# Changing an antibody Fv against Cas2, one variant at a time

The target is the CRISPR-associated endonuclease Cas2 from Azotobacter: MTPATYLLCYDIRDPRRLNRVFRACCKVAVPYQYSVFVLTATRDELDALVRHIARLIDENEDDVRVYRLHAPQSIQRLGEAVLPHEIVALR

The starting antibody Fv, with each chain numbered sequentially from its own first residue: VH: QVQLQQSGGGLVQPGGSMKIFCAASGFFKRIREMDWVRQSPEKGLEWVAEIIKMKSIRETYYAESVKGRFTITRDDSKSRMSLQMNSLRAEDTGIYYCSGYYDDVFYWGQGTTVTVSS VL: DIQLTQTPLSLPVSLGDQASISCRSSQSVLDLDDDNQLHWYLQKPGQSPKLLIYKVSNRFSGVPDRFSGSGSGTDFTLKISSVEAEDLGVYFCSQSAGTQTFGGGTKLEIK

Computed backbone of the complex, before any changes:
Amino acid sequence: MTPATYLLCYDIRDPRRLNRVFRACCKVAVPYQYSVFVLTATRDELDALVRHIARLIDENEDDVRVYRLHAPQSIQRLGEAVLPHEIVALR
Amino acid sequence: QVQLQQSGGGLVQPGGSMKIFCAASGFFKRIREMDWVRQSPEKGLEWVAEIIKMKSIRETYYAESVKGRFTITRDDSKSRMSLQMNSLRAEDTGIYYCSGYYDDVFYWGQGTTVTVSS
Amino acid sequence: DIQLTQTPLSLPVSLGDQASISCRSSQSVLDLDDDNQLHWYLQKPGQSPKLLIYKVSNRFSGVPDRFSGSGSGTDFTLKISSVEAEDLGVYFCSQSAGTQTFGGGTKLEIK
């Protein structure tokens, strides 16, 4: 199983659910900005995190998104700068 | 309380296809993790497939023994999950249960028998 | 995959006896919330598995007080303090920390 780099982002309305998701992500990923994590993981490890988050959130109030990043080195550099748009130049 | 009602199933020849269904009364859209688990005398309870759905995420997972042959599908407009089973083999014979996760607990349907035999 | 090993495979009892069933996991069943995702089910003949205990020790709604669960690490136990006739059947442990897996079952039957 070859690890890949993912960006995991969430918008969780309830403070208790937010804290639980934050703590879970901290166990397996690196916080990048508020509610944004960078995860280097095998697909199985990502799936375990996604499954856990799905059990915690509310479908009407909360949103979670995962993006695969094909150039992880670019992210480390962009993490020190203000991004001009919501889209990171990862092509 | 979540109640899962199953339908479909029956006898099918090897190499044939079958679709089985799982409907949830009540809060179907609140169930974000749903599974199929089968039971046979030879292997006991065996996980088969899972679908996870959130607002922006839809992921499906399959046991190696069924990957490429089975397709799990969720239709929120019909409040129903289904399992399409193709290229069926004798070892796929068993009782198929749907399962849904809600509020710390997995709820189970009543079971649907699938028999693959000549 | 997390393997679950149940012992014994068959447990003959007299009504009123205490019964104890063991489930051992091949690795940790802790989830990312630090809860042990280890559950117990009873399957009576012709029925689907019915939940008894979830997350090691929590009795599901309607489950009598005579059922209790305990354990930590990789060793878990279901106890029935005084077996009644409706308790007969096959008991399964399961885990949901990873892809769901199930124990092989323990048949509780009258001597």

Every structure and every ranking below is a model's computed view of the interface, not something measured in a laboratory.

## Heavy S56N + heavy I57P

This variant made two neighbouring changes in CDR-H2, S56N and I57P, and it ranked far lower than the starting design, which stayed the running best. Heavy Ser56 had hydrogen-bonded to target Asp63 and Arg65, while heavy Ile57 had rested against target Val50 and Val64. Asn56 kept only its packing against Arg65 and formed a backbone-to-backbone hydrogen bond with Val66; Pro57 touched Val66 instead of the two valines. The lost contacts probably mattered, but the pair was tested together, so neither change can be blamed alone.

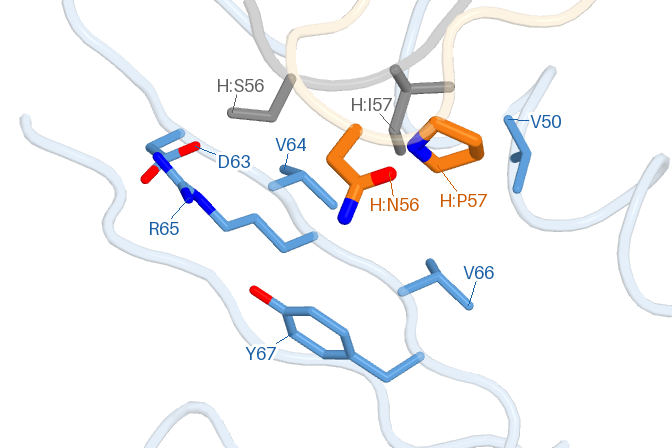
Heavy S56N and I57P near target Val50, Asp63, Val64, Arg65, Val66 and Tyr67, with old side chains in gray, new ones in orange and the target's residues in blue. Here and below, any dashes link polar atoms that lie close in one sampled model; a bond that most other predictions lack is treated as absent in the text.

## Light L32M

With L32M in CDR-L1, computed binding went down, by a plain margin, and the running best was unchanged. Light Leu32 had sat among target Ala24, Lys27, Leu49 and His52, and its backbone had hydrogen-bonded to Lys27. Met32 kept that backbone bond and most of the packing, but exchanged side-chain contact with Lys27 for contact with Ala48. Both residues are nonpolar, so the likeliest reason is shape: the longer, more flexible Met seemed to fill this site less well.

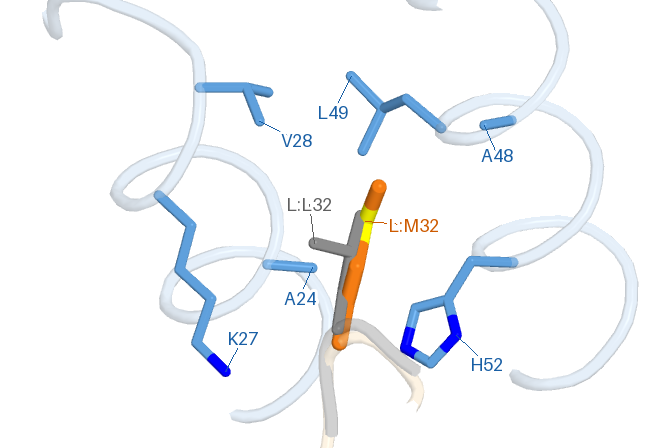
Light L32M beside target Ala24, Lys27, Val28, Ala48, Leu49 and His52.

## Light S96E

This variant carried S96E in CDR-L3 and was far less likely to bind, by the model, so the running best stood. The backbone of light Ser96 had hydrogen-bonded to target Arg55. With Glu96, the model no longer settled on a dependable placement, so there were no new contacts to read. Opposite charges might have been expected to help Glu beside Arg55, yet they did not rescue the variant. The larger side chain may have been the problem, though the contacts cannot show it.

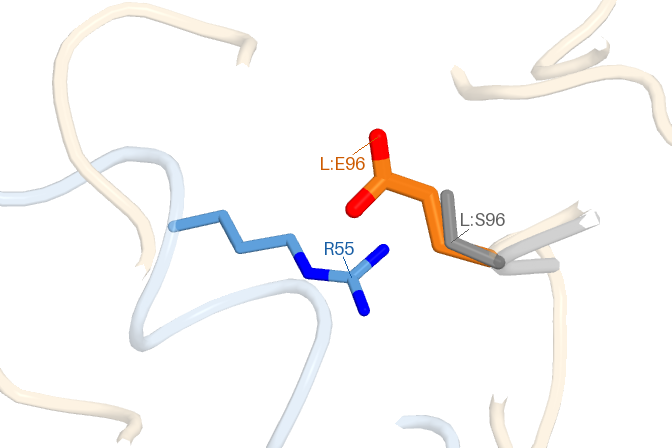
Light S96E, laid onto the earlier design's pose, near target Arg55.

## Heavy E33K

E33K in CDR-H1 ranked lower than the running best, which was kept. Heavy Glu33 had touched target Arg51 and formed a salt bridge with Arg55. Lys33 still lay against Arg55, but the salt bridge was gone. Some contacts appeared elsewhere: heavy Ile52 reached Ala54, heavy Tyr61 reached Arg51, and light Thr99 hydrogen-bonded to Arg51. They did not make up the difference. A likely reason is that Lys put a positive charge beside a positively charged Arg.

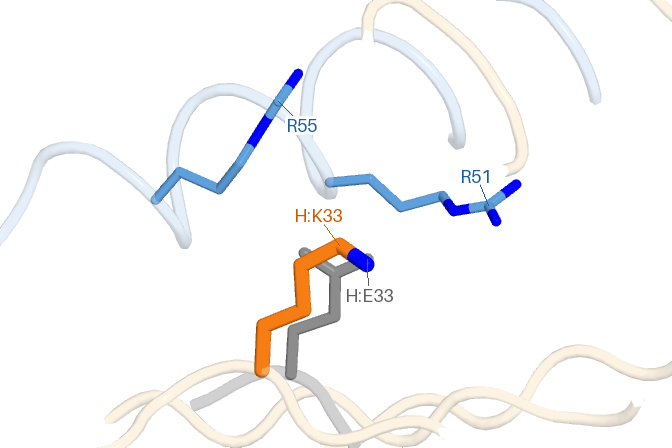
Heavy E33K beside target Arg51 and Arg55.

## Heavy E33D + heavy I52R

Here E33D in CDR-H1 was joined by I52R in CDR-H2, and computed binding went down by a large margin. The running best did not change. Glu33 had bridged to target Arg55, and heavy Ile52 had packed against target Arg51. The model could not place either replacement reliably. Asp keeps the negative charge of Glu but is shorter, while Arg replaces a nonpolar side chain with a charged one next to Arg51. That second switch is a plausible cause, but the variant did not separate the two.

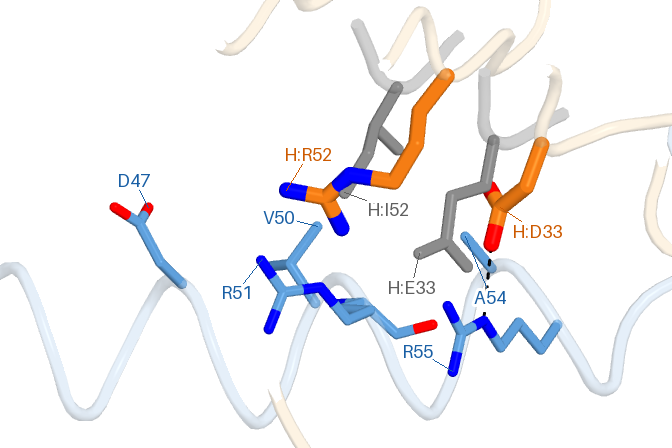
Heavy E33D and I52R near target Asp47, Val50, Arg51, Ala54 and Arg55.

## Light D31Y

The single change D31Y, in CDR-L1, produced a variant that ranked far lower, leaving the running best in place. Light Asp31 had rested against target His52. An aromatic Tyr might seem a natural partner for His, but the model gave no trustworthy position for it. Tyr is much bulkier than Asp and carries no charge; its size may have been hard to accommodate here, although the missing contacts leave that open.

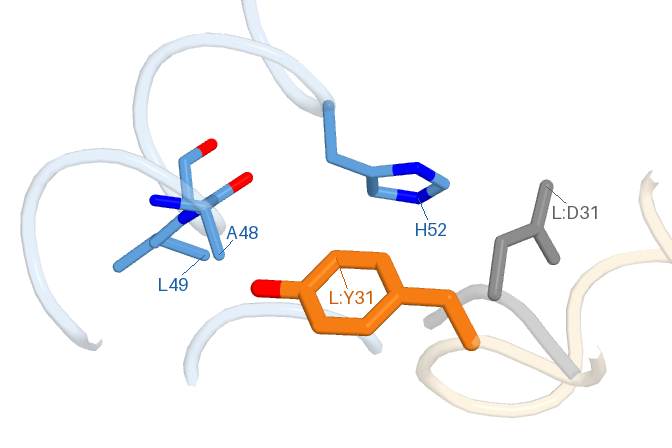
Light D31Y near target Ala48, Leu49 and His52.

## Heavy K29R

K29R in CDR-H1 left computed binding about where it was, so the running best was retained. Heavy Lys29 had only grazed target Glu59, and Arg29 did the same. The swap also kept the positive charge, which probably explains why so little changed. Away from the site, light Asp33 lost its salt bridge with target Arg23, with no clear effect on the ranking.

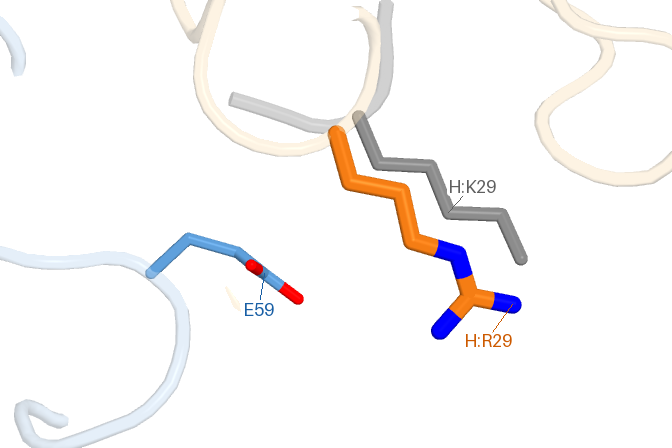
Heavy K29R beside target Glu59.

## Heavy E33R + light L32I

This variant paired E33R in CDR-H1 with L32I in CDR-L1, and by the model it was far less likely to bind. The running best carried on unchanged. Glu33 had bridged to target Arg55; light Leu32 had packed among Ala24, Lys27, Leu49 and His52. Neither new side chain was placed with any certainty. Arg33 would bring a positive charge towards Arg51 and Arg55, a likely source of trouble, but the share owed to Ile32 cannot be told from this test.

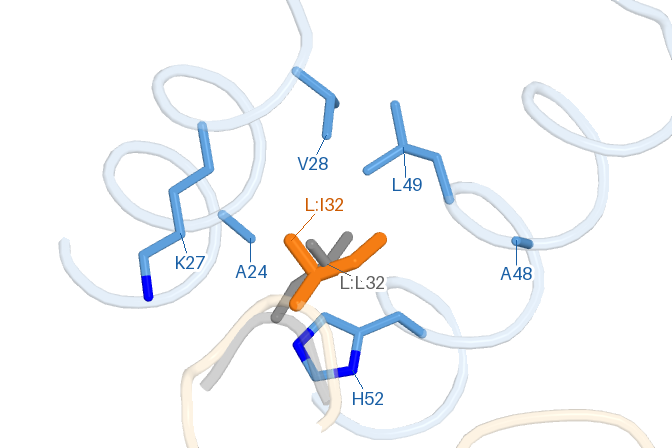
Light L32I near target Ala24, Lys27, Val28, Ala48, Leu49 and His52.

## Heavy I52W

I52W in CDR-H2 sent the variant far down the ranking, and the running best remained. Heavy Ile52 had touched target Arg51 alone; Trp52 touched Arg51, Ala54 and Arg55. Heavy Lys53 also gained a salt bridge with Glu59. Meanwhile heavy Lys55 lost its packing against Asp63, and heavy Ser56 lost its hydrogen bond to the same residue. More contact at one position therefore did not mean better predicted binding. Trp's bulk may have disturbed the neighbouring part of the loop.

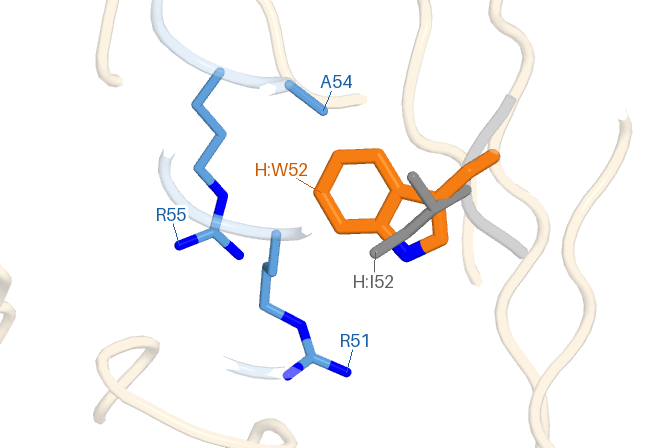
Heavy I52W beside target Arg51, Ala54 and Arg55.

## Heavy K29S + heavy I52D

K29S in CDR-H1 and I52D in CDR-H2 were tried together, and computed binding fell a long way. The running best was not replaced. Lys29 had made only slight contact with target Glu59, whereas Ile52 had packed against target Arg51. Neither Ser29 nor Asp52 received a reliable placement. Asp could in principle attract Arg51, but no such benefit appeared. Losing the nonpolar side chain at 52 is a reasonable suspect; the pairing prevents a firmer statement.

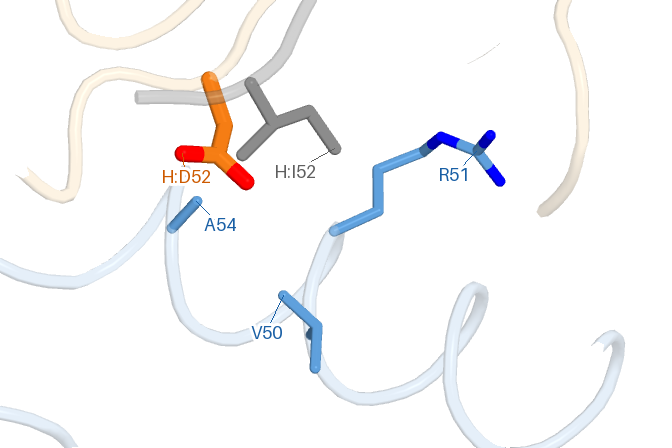
Heavy I52D near target Val50, Arg51 and Ala54.

## Heavy R30Q

R30Q, a single change in CDR-H1, ranked far lower, and the running best was kept. Heavy Arg30 had packed against target Glu59, while Gln30 held no lasting contact with the target. The losses spread into CDR-H2, where Lys55 came away from Asp63 and Ser56 lost its hydrogen bonds to Asp63 and Arg65. Gln is polar but uncharged, so the likely reason is the loss of a positive charge beside the negative Glu59.

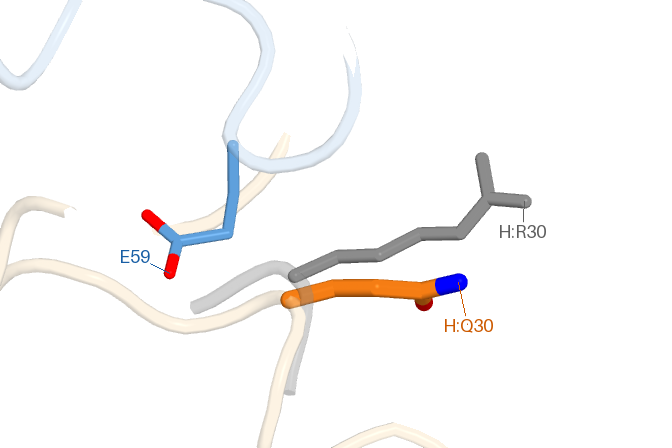
Heavy R30Q beside target Glu59.

## Heavy I57K

For I57K in CDR-H2, the model gave a much lower chance of binding, and the running best stayed. Heavy Ile57 had packed against target Val50 and Val64; Lys57 made only a glancing contact with Val66. Heavy Met54 also lost touch with Ala54 and Ile57 of the target, and heavy Ser56 lost its hydrogen bond to Asp63. Heavy Lys53 gained packing and a salt bridge with Glu59, which was not enough. A charged side chain probably suited this valine-lined spot poorly.

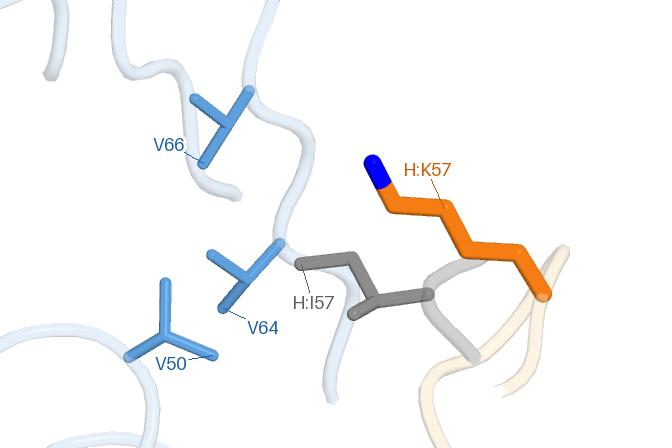
Heavy I57K near target Val50, Val64 and Val66.

## Heavy R32N

R32N in CDR-H1 ranked higher than the running best and replaced it, so later variants carried Asn32. The side chain of heavy Arg32 had hydrogen-bonded to the backbone of target Ala54 and Ile57, packed against Ile57 and formed a salt bridge with Glu59. Asn32 kept both hydrogen bonds and packed against Ala54, but gave up the salt bridge. The backbone of heavy Lys55 gained a hydrogen bond to Glu59, while light Asp33 lost its salt bridge with Arg23. The smaller, uncharged Asn apparently met the backbone's needs without the extra length of Arg.

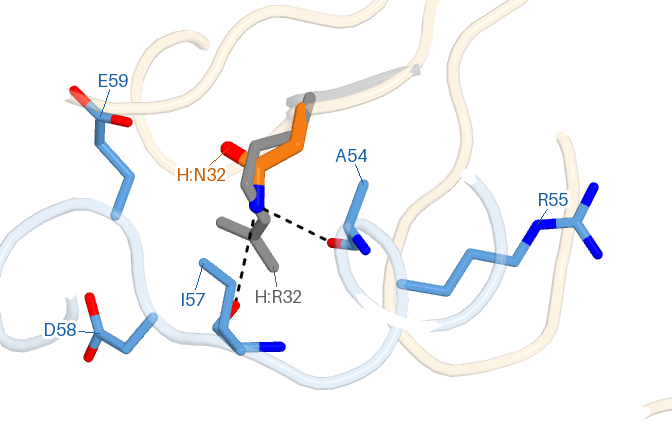
Heavy R32N near target Ala54, Arg55, Ile57, Asp58 and Glu59.

## Heavy I57Y + light D31E

This variant combined I57Y in CDR-H2 with D31E in CDR-L1, and computed binding dropped steeply. The running best, with Asn32, was unchanged. Ile57 had packed against target Val50 and Val64, and light Asp31 against target His52. The model was unsure where both new side chains belonged. Tyr is larger and more polar than Ile, which may not have suited the valines, while Glu keeps Asp's charge on a longer side chain. The joint test leaves their separate effects unknown.

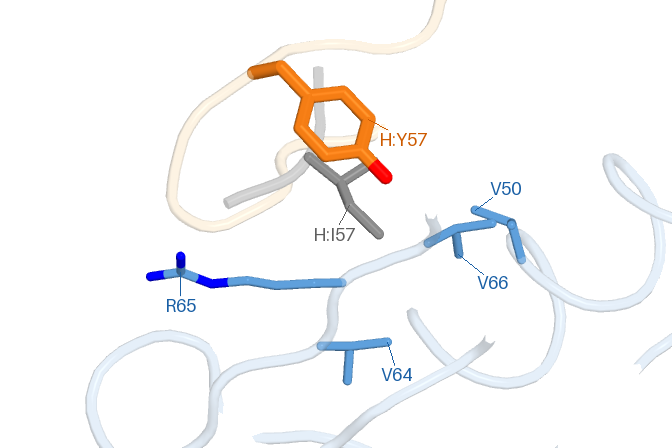
Heavy I57Y near target Val50, Val64, Arg65 and Val66.

## Heavy I31L + heavy E33I

I31L and E33I, both in CDR-H1, gave a variant that was more likely to bind, by the model, and it became the new running best. Heavy residue 31 had no lasting target contact either as Ile or as Leu. At 33, Glu had touched target Arg51 and bridged to Arg55; Ile packed against Ala54 and Arg55 instead. Heavy Lys53 also gained a salt bridge with Glu59. Nonpolar contact with Ala54 may have repaid the lost salt bridge. The contacts point towards 33 rather than 31, but the two changes were never separated.

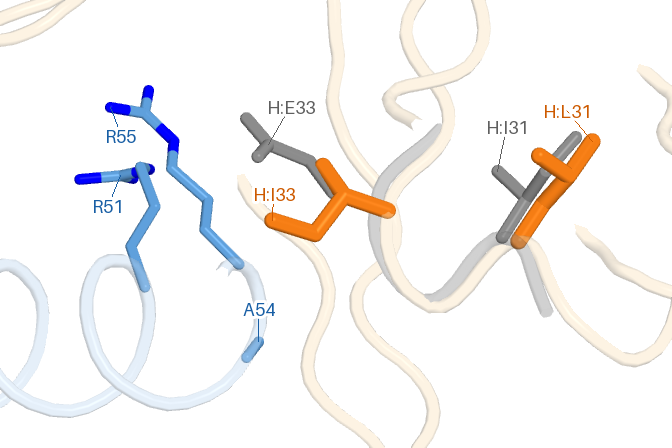
Heavy I31L and E33I near target Arg51, Ala54 and Arg55.

## Light T99P

T99P in CDR-L3 made no real difference to the ranking, and the running best was retained. Light Thr99 had no lasting contact with the target, whereas Pro99 packed against target Arg51. That added contact brought no visible gain, and the contacts do not explain why.

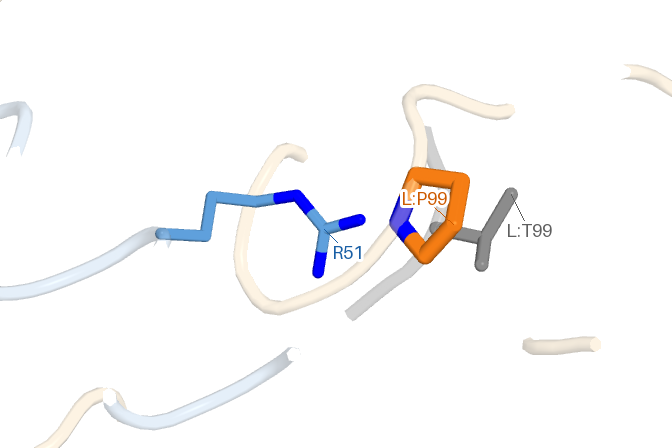
Light T99P beside target Arg51.

## Heavy S56P

With S56P in CDR-H2, the variant ranked far below the running best, which again stood. Heavy Ser56 had hydrogen-bonded to target Asp63 and Arg65 and packed against Arg65; Pro56 only brushed Arg65. Nearby, heavy Asn32 lost its packing against Ala54, Lys55 moved from Asp63 to Glu59, and Ile57 lost Val64, though Met54 gained it. The likely reason is that Pro's nonpolar side chain could not replace the polar contacts of Ser.

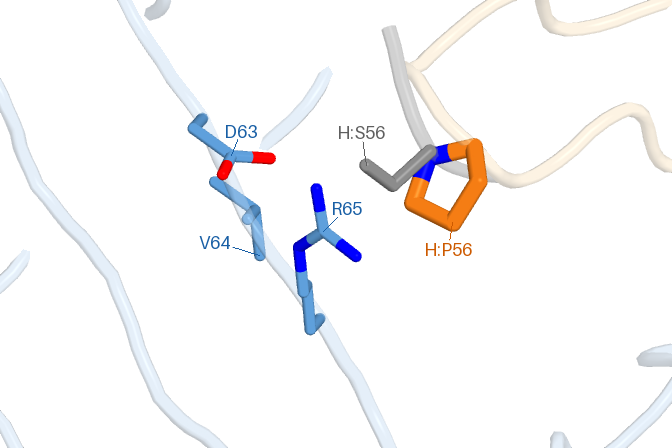
Heavy S56P near target Asp63, Val64 and Arg65.

## The overall best design

The best design overall carried heavy R32N, I31L and E33I, and it ranked higher than the starting antibody: VH: QVQLQQSGGGLVQPGGSMKIFCAASGFFKRLNIMDWVRQSPEKGLEWVAEIIKMKSIRETYYAESVKGRFTITRDDSKSRMSLQMNSLRAEDTGIYYCSGYYDDVFYWGQGTTVTVSS VL: DIQLTQTPLSLPVSLGDQASISCRSSQSVLDLDDDNQLHWYLQKPGQSPKLLIYKVSNRFSGVPDRFSGSGSGTDFTLKISSVEAEDLGVYFCSQSAGTQTFGGGTKLEIK

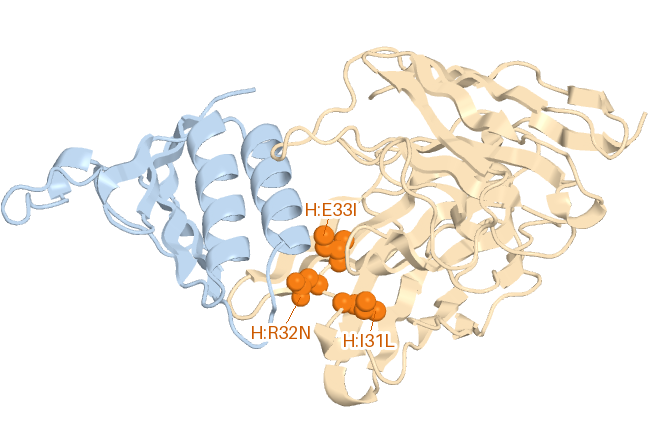
The whole final complex, with the target in pale blue, the binder in pale orange and the side chains that differ from the start as orange spheres.

## What this target wants from a binder

The predictions favored a compact, largely nonpolar heavy-chain centre with polar and charged contacts around it. In CDR-H2, Ile57 belonged against target Val50 and Val64: Lys alone was strongly disfavored there, and Pro and Tyr failed in combinations. Ile52 was also best kept. Trp alone did badly despite touching more of the target, and variants with Arg or Asp at 52 failed alongside other changes. Ser56 suited Asp63 and Arg65, and Pro was a poor substitute.

In CDR-H1, the predictions favored Asn at 32, where a short polar side chain could hydrogen-bond to the target's backbone. They favored a positive charge at 30, near Glu59. At 33, Lys was disfavored beside Arg51 and Arg55, and Arg failed in a pair; Ile looked promising, though it was tested only with I31L. Position 29 tolerated a swap between Lys and Arg.

On the light chain, Leu32 was preferred to Met in the pocket formed by Ala24, Lys27, Leu49 and His52. Asp31 was better left alone than changed to Tyr, and Ser96 than changed to Glu. Position 99 accepted Pro without benefit.

The broader lesson was to judge a change by how it suited its surroundings, not by how much it touched. The predictions advised against adding bulk at heavy 52, placing positive charge at heavy 33, or putting charge against the valines at heavy 57.